# Side-chain swaps in a minibinder against a Cohaesibacter HPt domain

The surface covered by the binder was a largely helical face of an HPt domain-containing protein from Cohaesibacter, with nonpolar side chains bordered by charged and polar ones. The target sequence may represent one domain of that protein.

Target: MQSQTVILDRDHLARQTMEDEDLQREVLQLFTDQMVLKLGQLDVGVVDRKEYAHSIKGAAKGIGAWQVAHAAEALEAGKGDTQNLVQALRLAVDETLLEIRSILNT

Starting binder, 75 residues: MKKDEEAIAEFAGMSLEELEEDYESLLDLYKMLMEDYEKNGGSPKMRKFLEKYEERIAELEEAIEKKKKKEKRKQ

A model of the two together, with the target as the first chain:
């Protein structure tokens, strides 16, 4: 099913972008922009945490960023210390964006 | 060359849970693209991408409905 150890599931990404390389690049750029924006807004602490986590989870599942999706789901559920959950999400996003940047630079 | 035929075959091999997960993720990607499209004045290239998603979403909705009917009849 979904693999929690894969940073970015390239087969899933290709399927969700319909084997269209131009679309794939656009989706990856938009994901990057959205993650930077939403993580910044979560850090300020004035936003609906569950709504933002849900949105991040959906986008991550869409591109096959399973570690981001898992961390976002944990934050959405609220099981545990909120600051630890946000930091785990940030770490997963940072790792994923490094891989995305590598793809976009080719 | 007919991508619709490939999508139909792919969907037939997926469980209901897999189809619903794909559908939810696809909707979220569509929302992300639509928000960008509306914010940035709507390029023709982005419009074409959105149309591809709209077609795939409709195909996935149909596949889910068919799978649900099959499972309901088995109960």
């Amino acid at each position: 099913m979904q693999s929690q150890t894969v940073i970015l599931d390239r087969d899933h990404l290709a399927r969700q972008t319909m084997e269209d390389e131009d679309l794939q690049r656009e989706v990856l750029q938009l994901f990057t922009d959205q993650m930077v924006l939403k993580l910044g807004q979560l850090d300020v602490g004035v936003v609906d945490r569950k709504e933002y986590a849900h949105s991040i989870k959906g986008a991550a599942k869409g591109i096959g960023a399973w570690q981001v999706a898992h961390a976002a789901e944990a934050l959405e559920a609220g099981k545990g210390d909120t600051q630890n959950l946000v930091q785990a999400l940030r770490l997963a996003v940072d790792e994923t964006l490094l891989e995305i940047r590598s793809i976009l630079n080719t | 060359m007919k991508k619709d035929e490939e999508a139909i075959a792919e969907f037939a091999g997926m469980s209901l849970e897999e189809l619903e997960e794909d559908y939810e993720s696809l909707l979220d990607l569509y929302k992300m693209l639509m928000e960008d499209y509306e914010k940035n004045g709507g390029s023709p290239k982005m419009r074409k991408f959105l149309e591809k998603y709209e077609e795939r979403i409709a195909e996935l909705e149909e596949a889910i409905e068919k799978k649900k009917k099959k499972e309901k009849r088995k109960q």

The binder's second helix crossed target Gln16, Leu30 and Gly62, while its third lay over target Met18 and Leu23. All structures and binding effects described here were computed, and none was measured in a laboratory. Each step applied one or more swaps to the template, meaning the best design up to that point, and was judged against it.

## The Met18 and Leu23 patch

Step 1, p.Glu10Asp + p.Asp28Glu + p.Tyr53Trp, came out behind in the prediction. Like the tyrosine, binder Trp53 hydrogen-bonded to the target's Gln16 backbone and lay against Met18 and Leu23, and it also reached Thr17 and Val27. Binder Glu28 stayed on target Gly58, while Asp10 lost a faint contact with target Arg15. Broader contact did not help, though no single swap could be blamed.

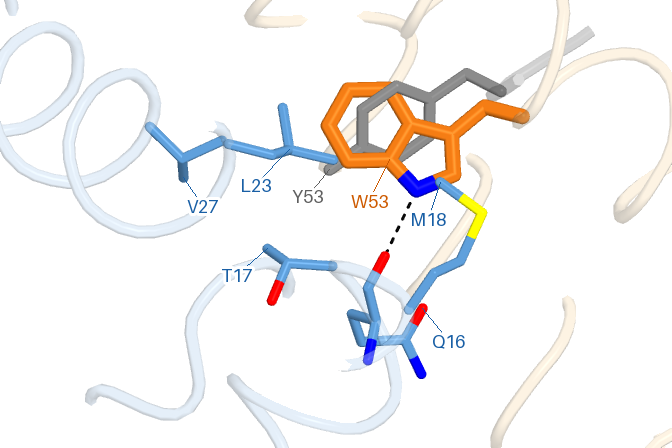
The p.Tyr53Trp swap beside target Gln16, Thr17, Met18, Leu23 and Val27, with the old side chain gray, the new one orange and target residues blue. The close-ups each come from a single predicted structure, whose polar contacts are dashed; a bond that most other predictions lack is treated as absent in the text.

In step 2, p.Leu26Gly + p.Asp28Asn + p.Arg56Phe left predicted binding essentially unchanged. Binder position 26 traded packing on target Gln16 for a backbone hydrogen bond, and Asn28 bonded to the target's Gly58 backbone. Binder Phe56 covered target Gln16 as well as Met18. These gains may have offset the missing leucine.

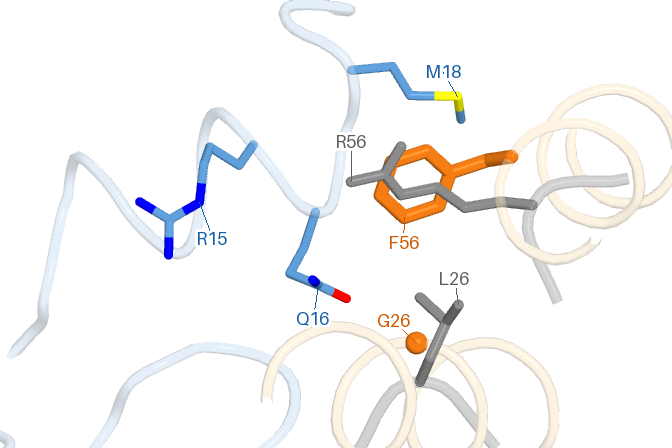
The p.Arg56Phe and p.Leu26Gly swaps with target Arg15, Gln16 and Met18.

Step 3, p.Met32Leu + p.Asp36Glu + p.Phe49Trp, ranked about level with the template. Binder Leu32 kept target Leu30 and Gln34 but no longer reached Val27 or Phe31, and Glu36 remained near the like-charged target Glu26. Binder Trp49 gained a hydrogen bond to target Asp20, which lost its salt bridge with binder Lys52.

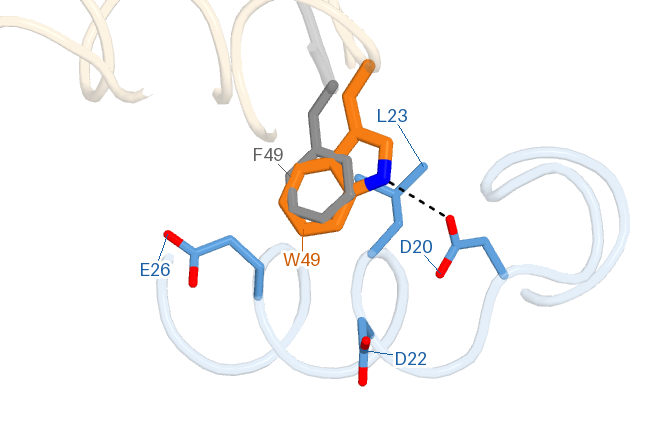
The p.Phe49Trp swap with target Asp20, Asp22, Leu23 and Glu26.

## The second helix and the target face beneath it

Step 4, p.Ser25Glu + p.Leu33Lys + p.Lys45Gln, was far less likely to bind, by the model. No reliable binding arrangement emerged, so new contacts could not be assigned. Binder Ser25 had grazed target Gln16, Lys61 and Gly62, and Leu33 had rested on target Leu30. Crowding at the former site or charge at the latter may have been responsible.

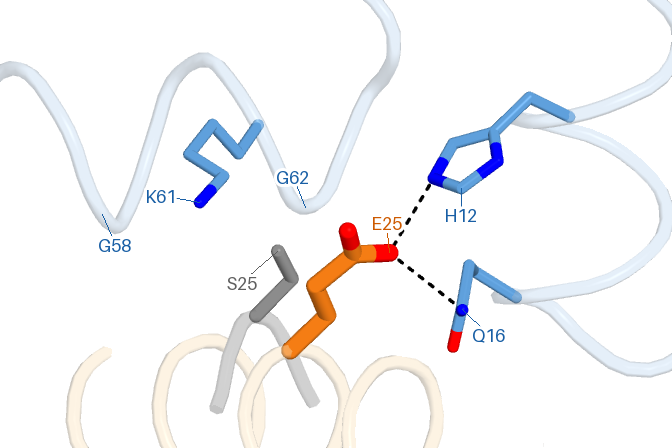
The p.Ser25Glu swap with target His12, Gln16, Gly58, Lys61 and Gly62.

With p.Asp36Glu alone, step 5 left predicted binding about where it was. The longer acid still rested on target Leu30 and no longer sat close to target Glu26, suggesting that this repulsion had cost little.

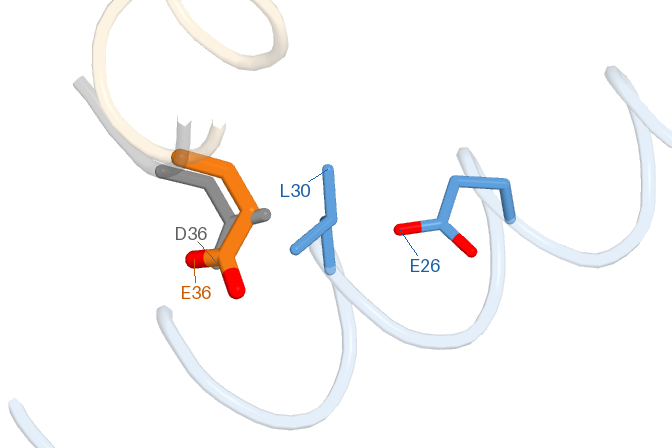
The p.Asp36Glu swap with target Glu26 and Leu30.

Step 6, p.Met32Gln, gave a poorer predicted binder. The methionine had nestled among target Val27, Leu30, Phe31 and Gln34, whereas glutamine only brushed Leu30, Gln34 and Ala59. A polar amide of similar length apparently could not replace a nonpolar chain in this mostly hydrophobic patch.

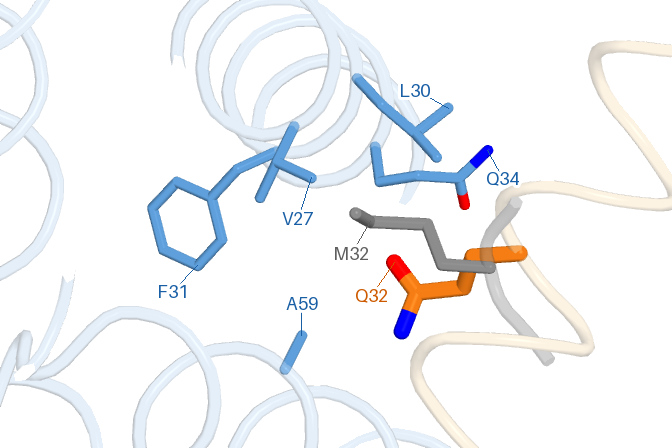
The p.Met32Gln swap with target Val27, Leu30, Phe31, Gln34 and Ala59.

## The first helix and the region around Gln16

In step 7, p.Phe11Trp improved predicted binding, and this design became the template. Neither ring made lasting contact with the target. Elsewhere, binder Ser25 gained hydrogen bonds to target Gln16 and the Lys61 backbone, and binder Asp22 now bonded to Gln16 through backbone. The effect was presumably indirect, perhaps through the packing of the binder's own helices.

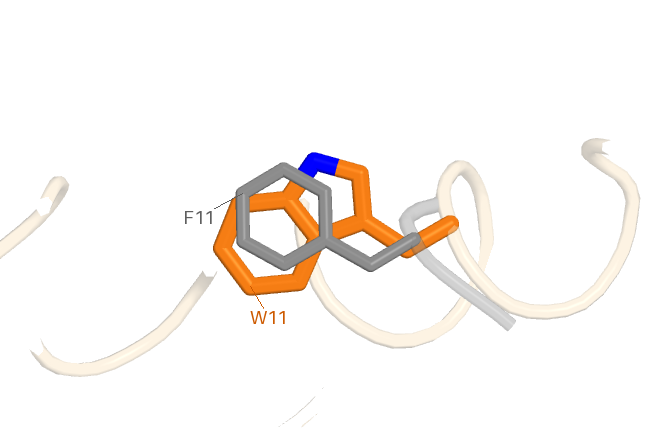
The p.Phe11Trp swap, with no target residue near enough to be drawn.

Step 8, p.Ala7Thr + p.Asp22Ser + p.Tyr53Ala, ranked lower. Binder position 22 lost its salt bridge to target Arg15 and its bond to Gln16, and Ala53 kept none of the tyrosine's contacts. Binder position 7 stayed clear of the target. The binder shifted, plausibly because anchors on both of its contacting helices had gone.

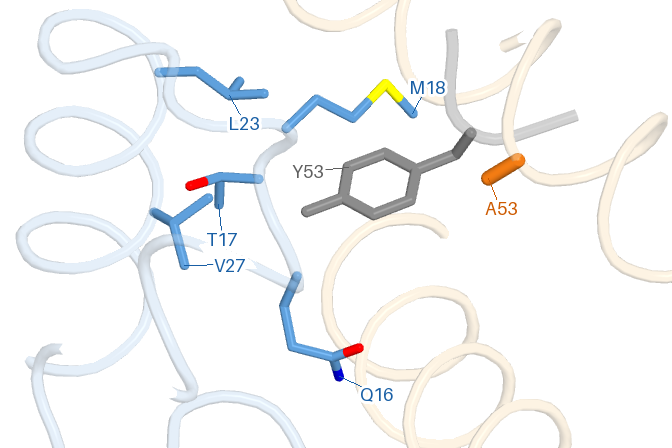
The p.Tyr53Ala swap with target Gln16, Thr17, Met18, Leu23 and Val27.

Step 9, p.Leu26Ser, sharply reduced predicted binding. Both residues only skimmed target Gln16, but binder Asp22 lost its links to target Arg15 and Gln16, and Ser25 its bond to target His12. The local network seemed to have been disturbed. Since glycine had been tolerated alongside other swaps in step 2, lost bulk alone was an incomplete explanation.

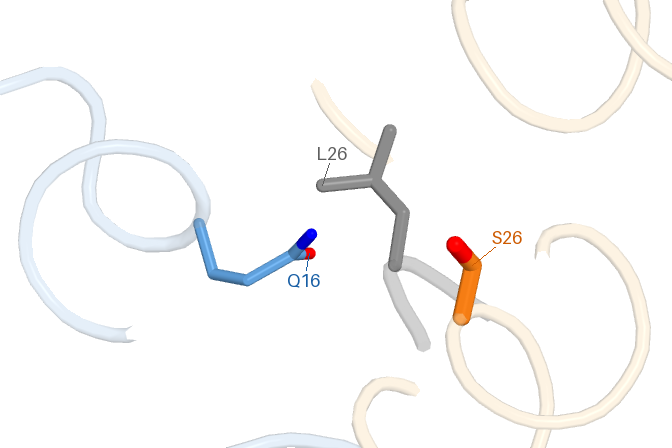
The p.Leu26Ser swap beside target Gln16.

## The Leu30 patch and neighbouring contacts

Step 10, p.Met32Arg, fell behind in the prediction. Arginine lay against target Leu30 and Ala59 and hydrogen-bonded to Gln34, but gave up the methionine's contact with Val27. As with glutamine, a polar end seemed ill suited to this site, even when it found a partner.

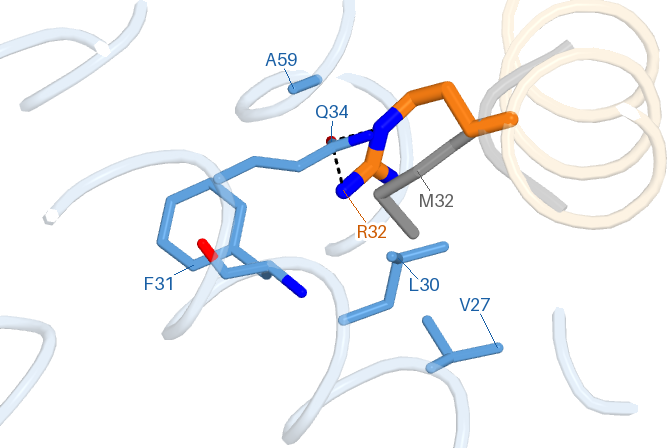
The p.Met32Arg swap with target Val27, Leu30, Phe31, Gln34 and Ala59.

Step 11, p.Ser25Ala + p.Asp36Ser + p.Tyr53Ala, was less likely to bind, by the model. Binder Ala25 lacked the serine's hydrogen bonds to target His12, Gln16 and the backbone of Lys61 and Gly62, and Ala53 again made no stable contact. Binder Ser36 gained a bond to target Gln34, but the binder moved and its Asp22 lost the salt bridge to target Arg15.

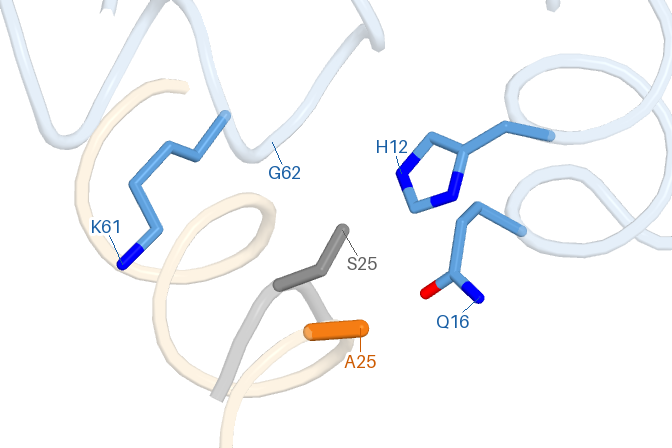
The p.Ser25Ala swap with target His12, Gln16, Lys61 and Gly62.

## The site between Gln16 and Leu23

Predicted binding was reduced by p.Tyr53Ser in step 12. Serine only grazed target Met18, losing the packing on Leu23 and the bond to the Gln16 backbone. It retained a hydroxyl, but probably on too short a side chain to span the gap.

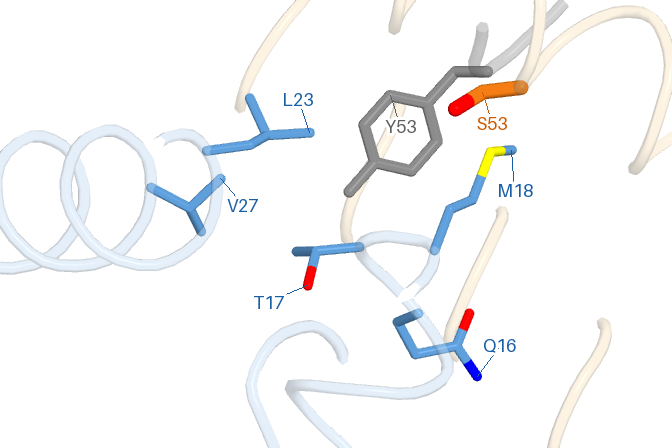
The p.Tyr53Ser swap with target Gln16, Thr17, Met18, Leu23 and Val27.

Step 13, p.Tyr53Leu, produced a much poorer predicted binder. Leucine made only glancing contact with target Gln16 and Met18 and could not supply the tyrosine's hydrogen bond, so hydrophobicity alone appeared insufficient. The contacts did not explain why it fared worse than serine.

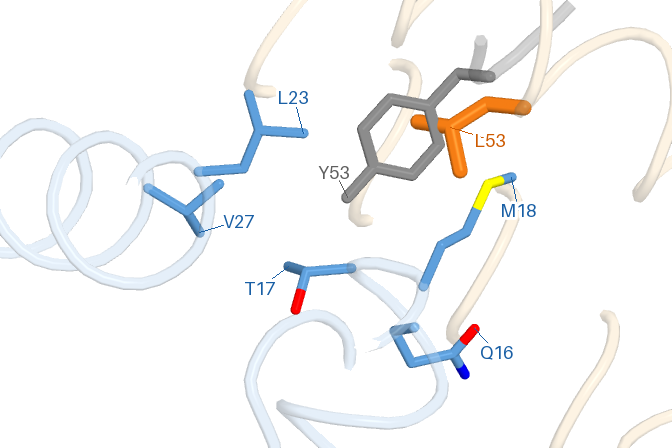
The p.Tyr53Leu swap with target Gln16, Thr17, Met18, Leu23 and Val27.

## The surface from Arg15 to Gly62

Step 14, p.Glu10Met + p.Ser25Ala + p.Leu29Ile, came out ahead in the prediction and replaced the template. Binder Met10 settled against target Arg15, which the glutamate had scarcely reached. Binder Ala25 exchanged the serine's hydrogen bonds for packing on target Gln16, and Ile29 added target Val27 to the leucine's contacts with Gln16 and Gly62. Closer nonpolar packing may have outweighed the lost bonds, but no swap could be credited individually.

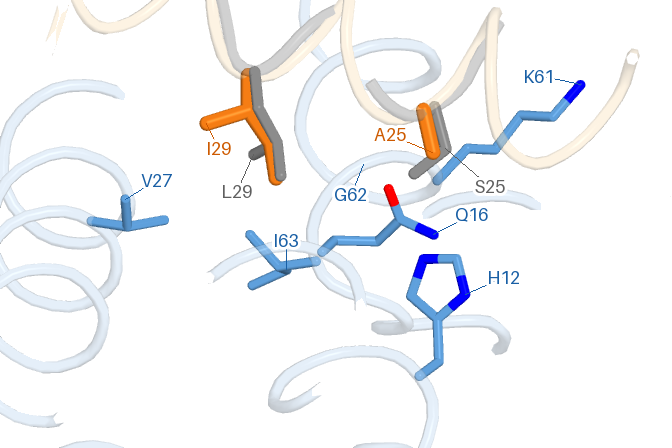
The p.Ser25Ala and p.Leu29Ile swaps with target His12, Gln16, Val27, Lys61, Gly62 and Ile63.

Step 15, p.Ala25Asn + p.Glu35His + p.Met46Trp, ranked far lower. Binder Asn25 leaned on target His12 and Lys61 instead of Gln16, and His35 lost the glutamate's salt bridge to target Lys38. Binder Trp46 hardly met target Glu26, on which the methionine had rested. Any of these losses could have contributed.

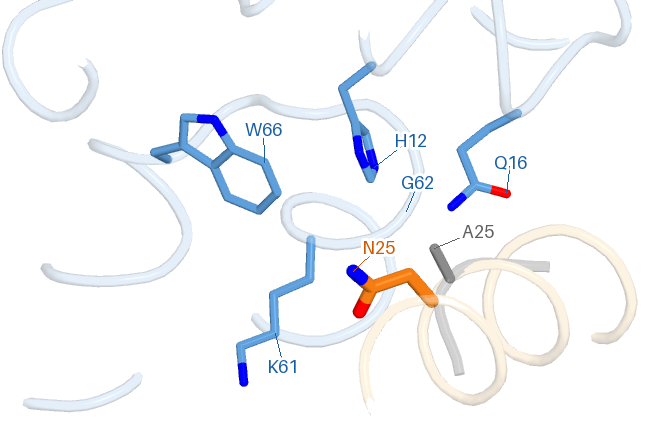
The p.Ala25Asn swap with target His12, Gln16, Lys61, Gly62 and Trp66.

## The third helix and adjoining sites

In step 16, p.Arg56Trp reduced predicted binding. Tryptophan lay on target Met18 just as arginine had, and the contacts offered no clear reason for the decline.

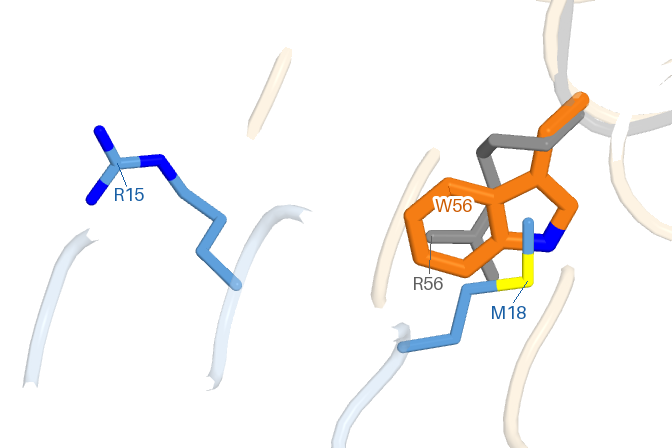
The p.Arg56Trp swap with target Arg15 and Met18.

Step 17, p.Ile29Met + p.Phe49Trp + p.Tyr53Phe, came out far behind in the prediction. Binder Met29 extended to target Thr17 and Ile63, and Trp49 bonded to target Asp20. Binder Phe53 still covered target Met18 and Leu23 but lacked the hydroxyl that had bonded to the Gln16 backbone. Binder Asp22 and Ala25 also lost hold of target Gln16. Weaker anchoring there was a plausible cause, although the swaps were not separated.

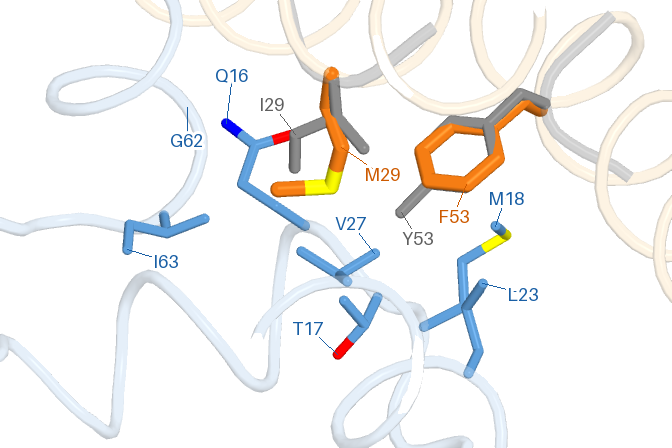
The p.Ile29Met and p.Tyr53Phe swaps with target Gln16, Thr17, Met18, Leu23, Val27, Gly62 and Ile63.

Step 18, p.Leu33Ile + p.Asp36Glu + p.Met46Arg, made no appreciable difference to predicted binding. Binder Ile33 sat more firmly on target Leu30, Glu36 avoided target Glu26, and Arg46 replaced packing on that glutamate with a salt bridge. Charge pairing there may have gained little because water competes for such groups.

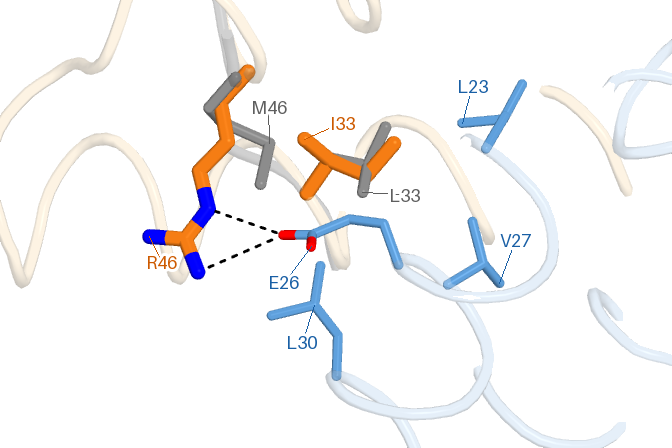
The p.Leu33Ile and p.Met46Arg swaps with target Leu23, Glu26, Val27 and Leu30.

Step 19, p.Arg56Tyr, ranked about the same as the template. Tyrosine took over the arginine's contact with target Met18, suggesting that a positive charge was not required there.

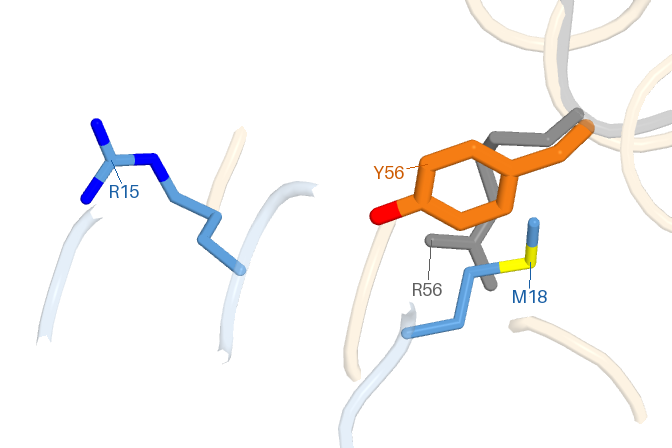
The p.Arg56Tyr swap with target Arg15 and Met18.

## What the target favored

The best design was that of step 14, carrying p.Glu10Met + p.Phe11Trp + p.Ser25Ala + p.Leu29Ile. It was a far better predicted binder than the starting design, and its interface was modelled with confidence.

Final binder: MKKDEEAIAMWAGMSLEELEEDYEALLDIYKMLMEDYEKNGGSPKMRKFLEKYEERIAELEEAIEKKKKKEKRKQ

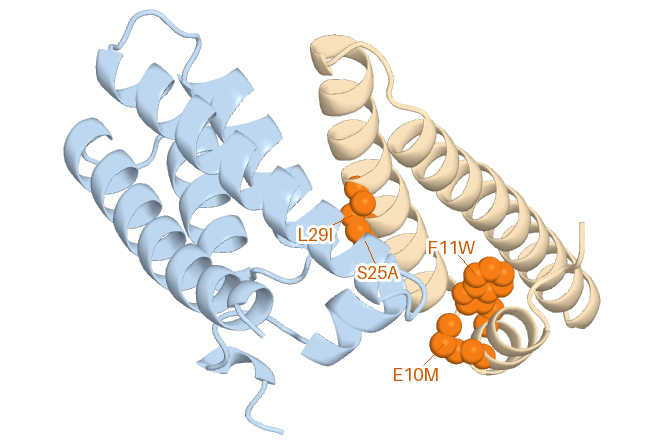
The final complex, with the target pale blue, the binder pale orange and side chains differing from the start as orange spheres.

The predictions favored a binder that surrounded target Gln16 and covered the neighbouring nonpolar patches. Tyrosine suited binder position 53, joining a ring on target Met18 and Leu23 to a hydrogen bond with the Gln16 backbone; every design that replaced it ranked lower. Position 32 preferred a nonpolar chain such as methionine against target Leu30 and Phe31. Binder Asp22 paired with target Arg15, Glu35 with target Lys38 and Lys52 with target Asp20, while Phe49 covered target Leu23, though none was tested alone.

The best combination placed methionine at binder position 10, a small residue at 25 and isoleucine at 29, with Trp11 apparently helping from outside the interface and Leu26 retained. Position 36 accepted either acid, and position 56 accepted arginine or tyrosine. The predictions argued against glutamine or arginine at 32, serine at 26 and tryptophan at 56 and, less directly, against larger polar residues at 25. Added contacts did not reliably improve predicted binding, particularly when the hold on target Gln16 was loosened.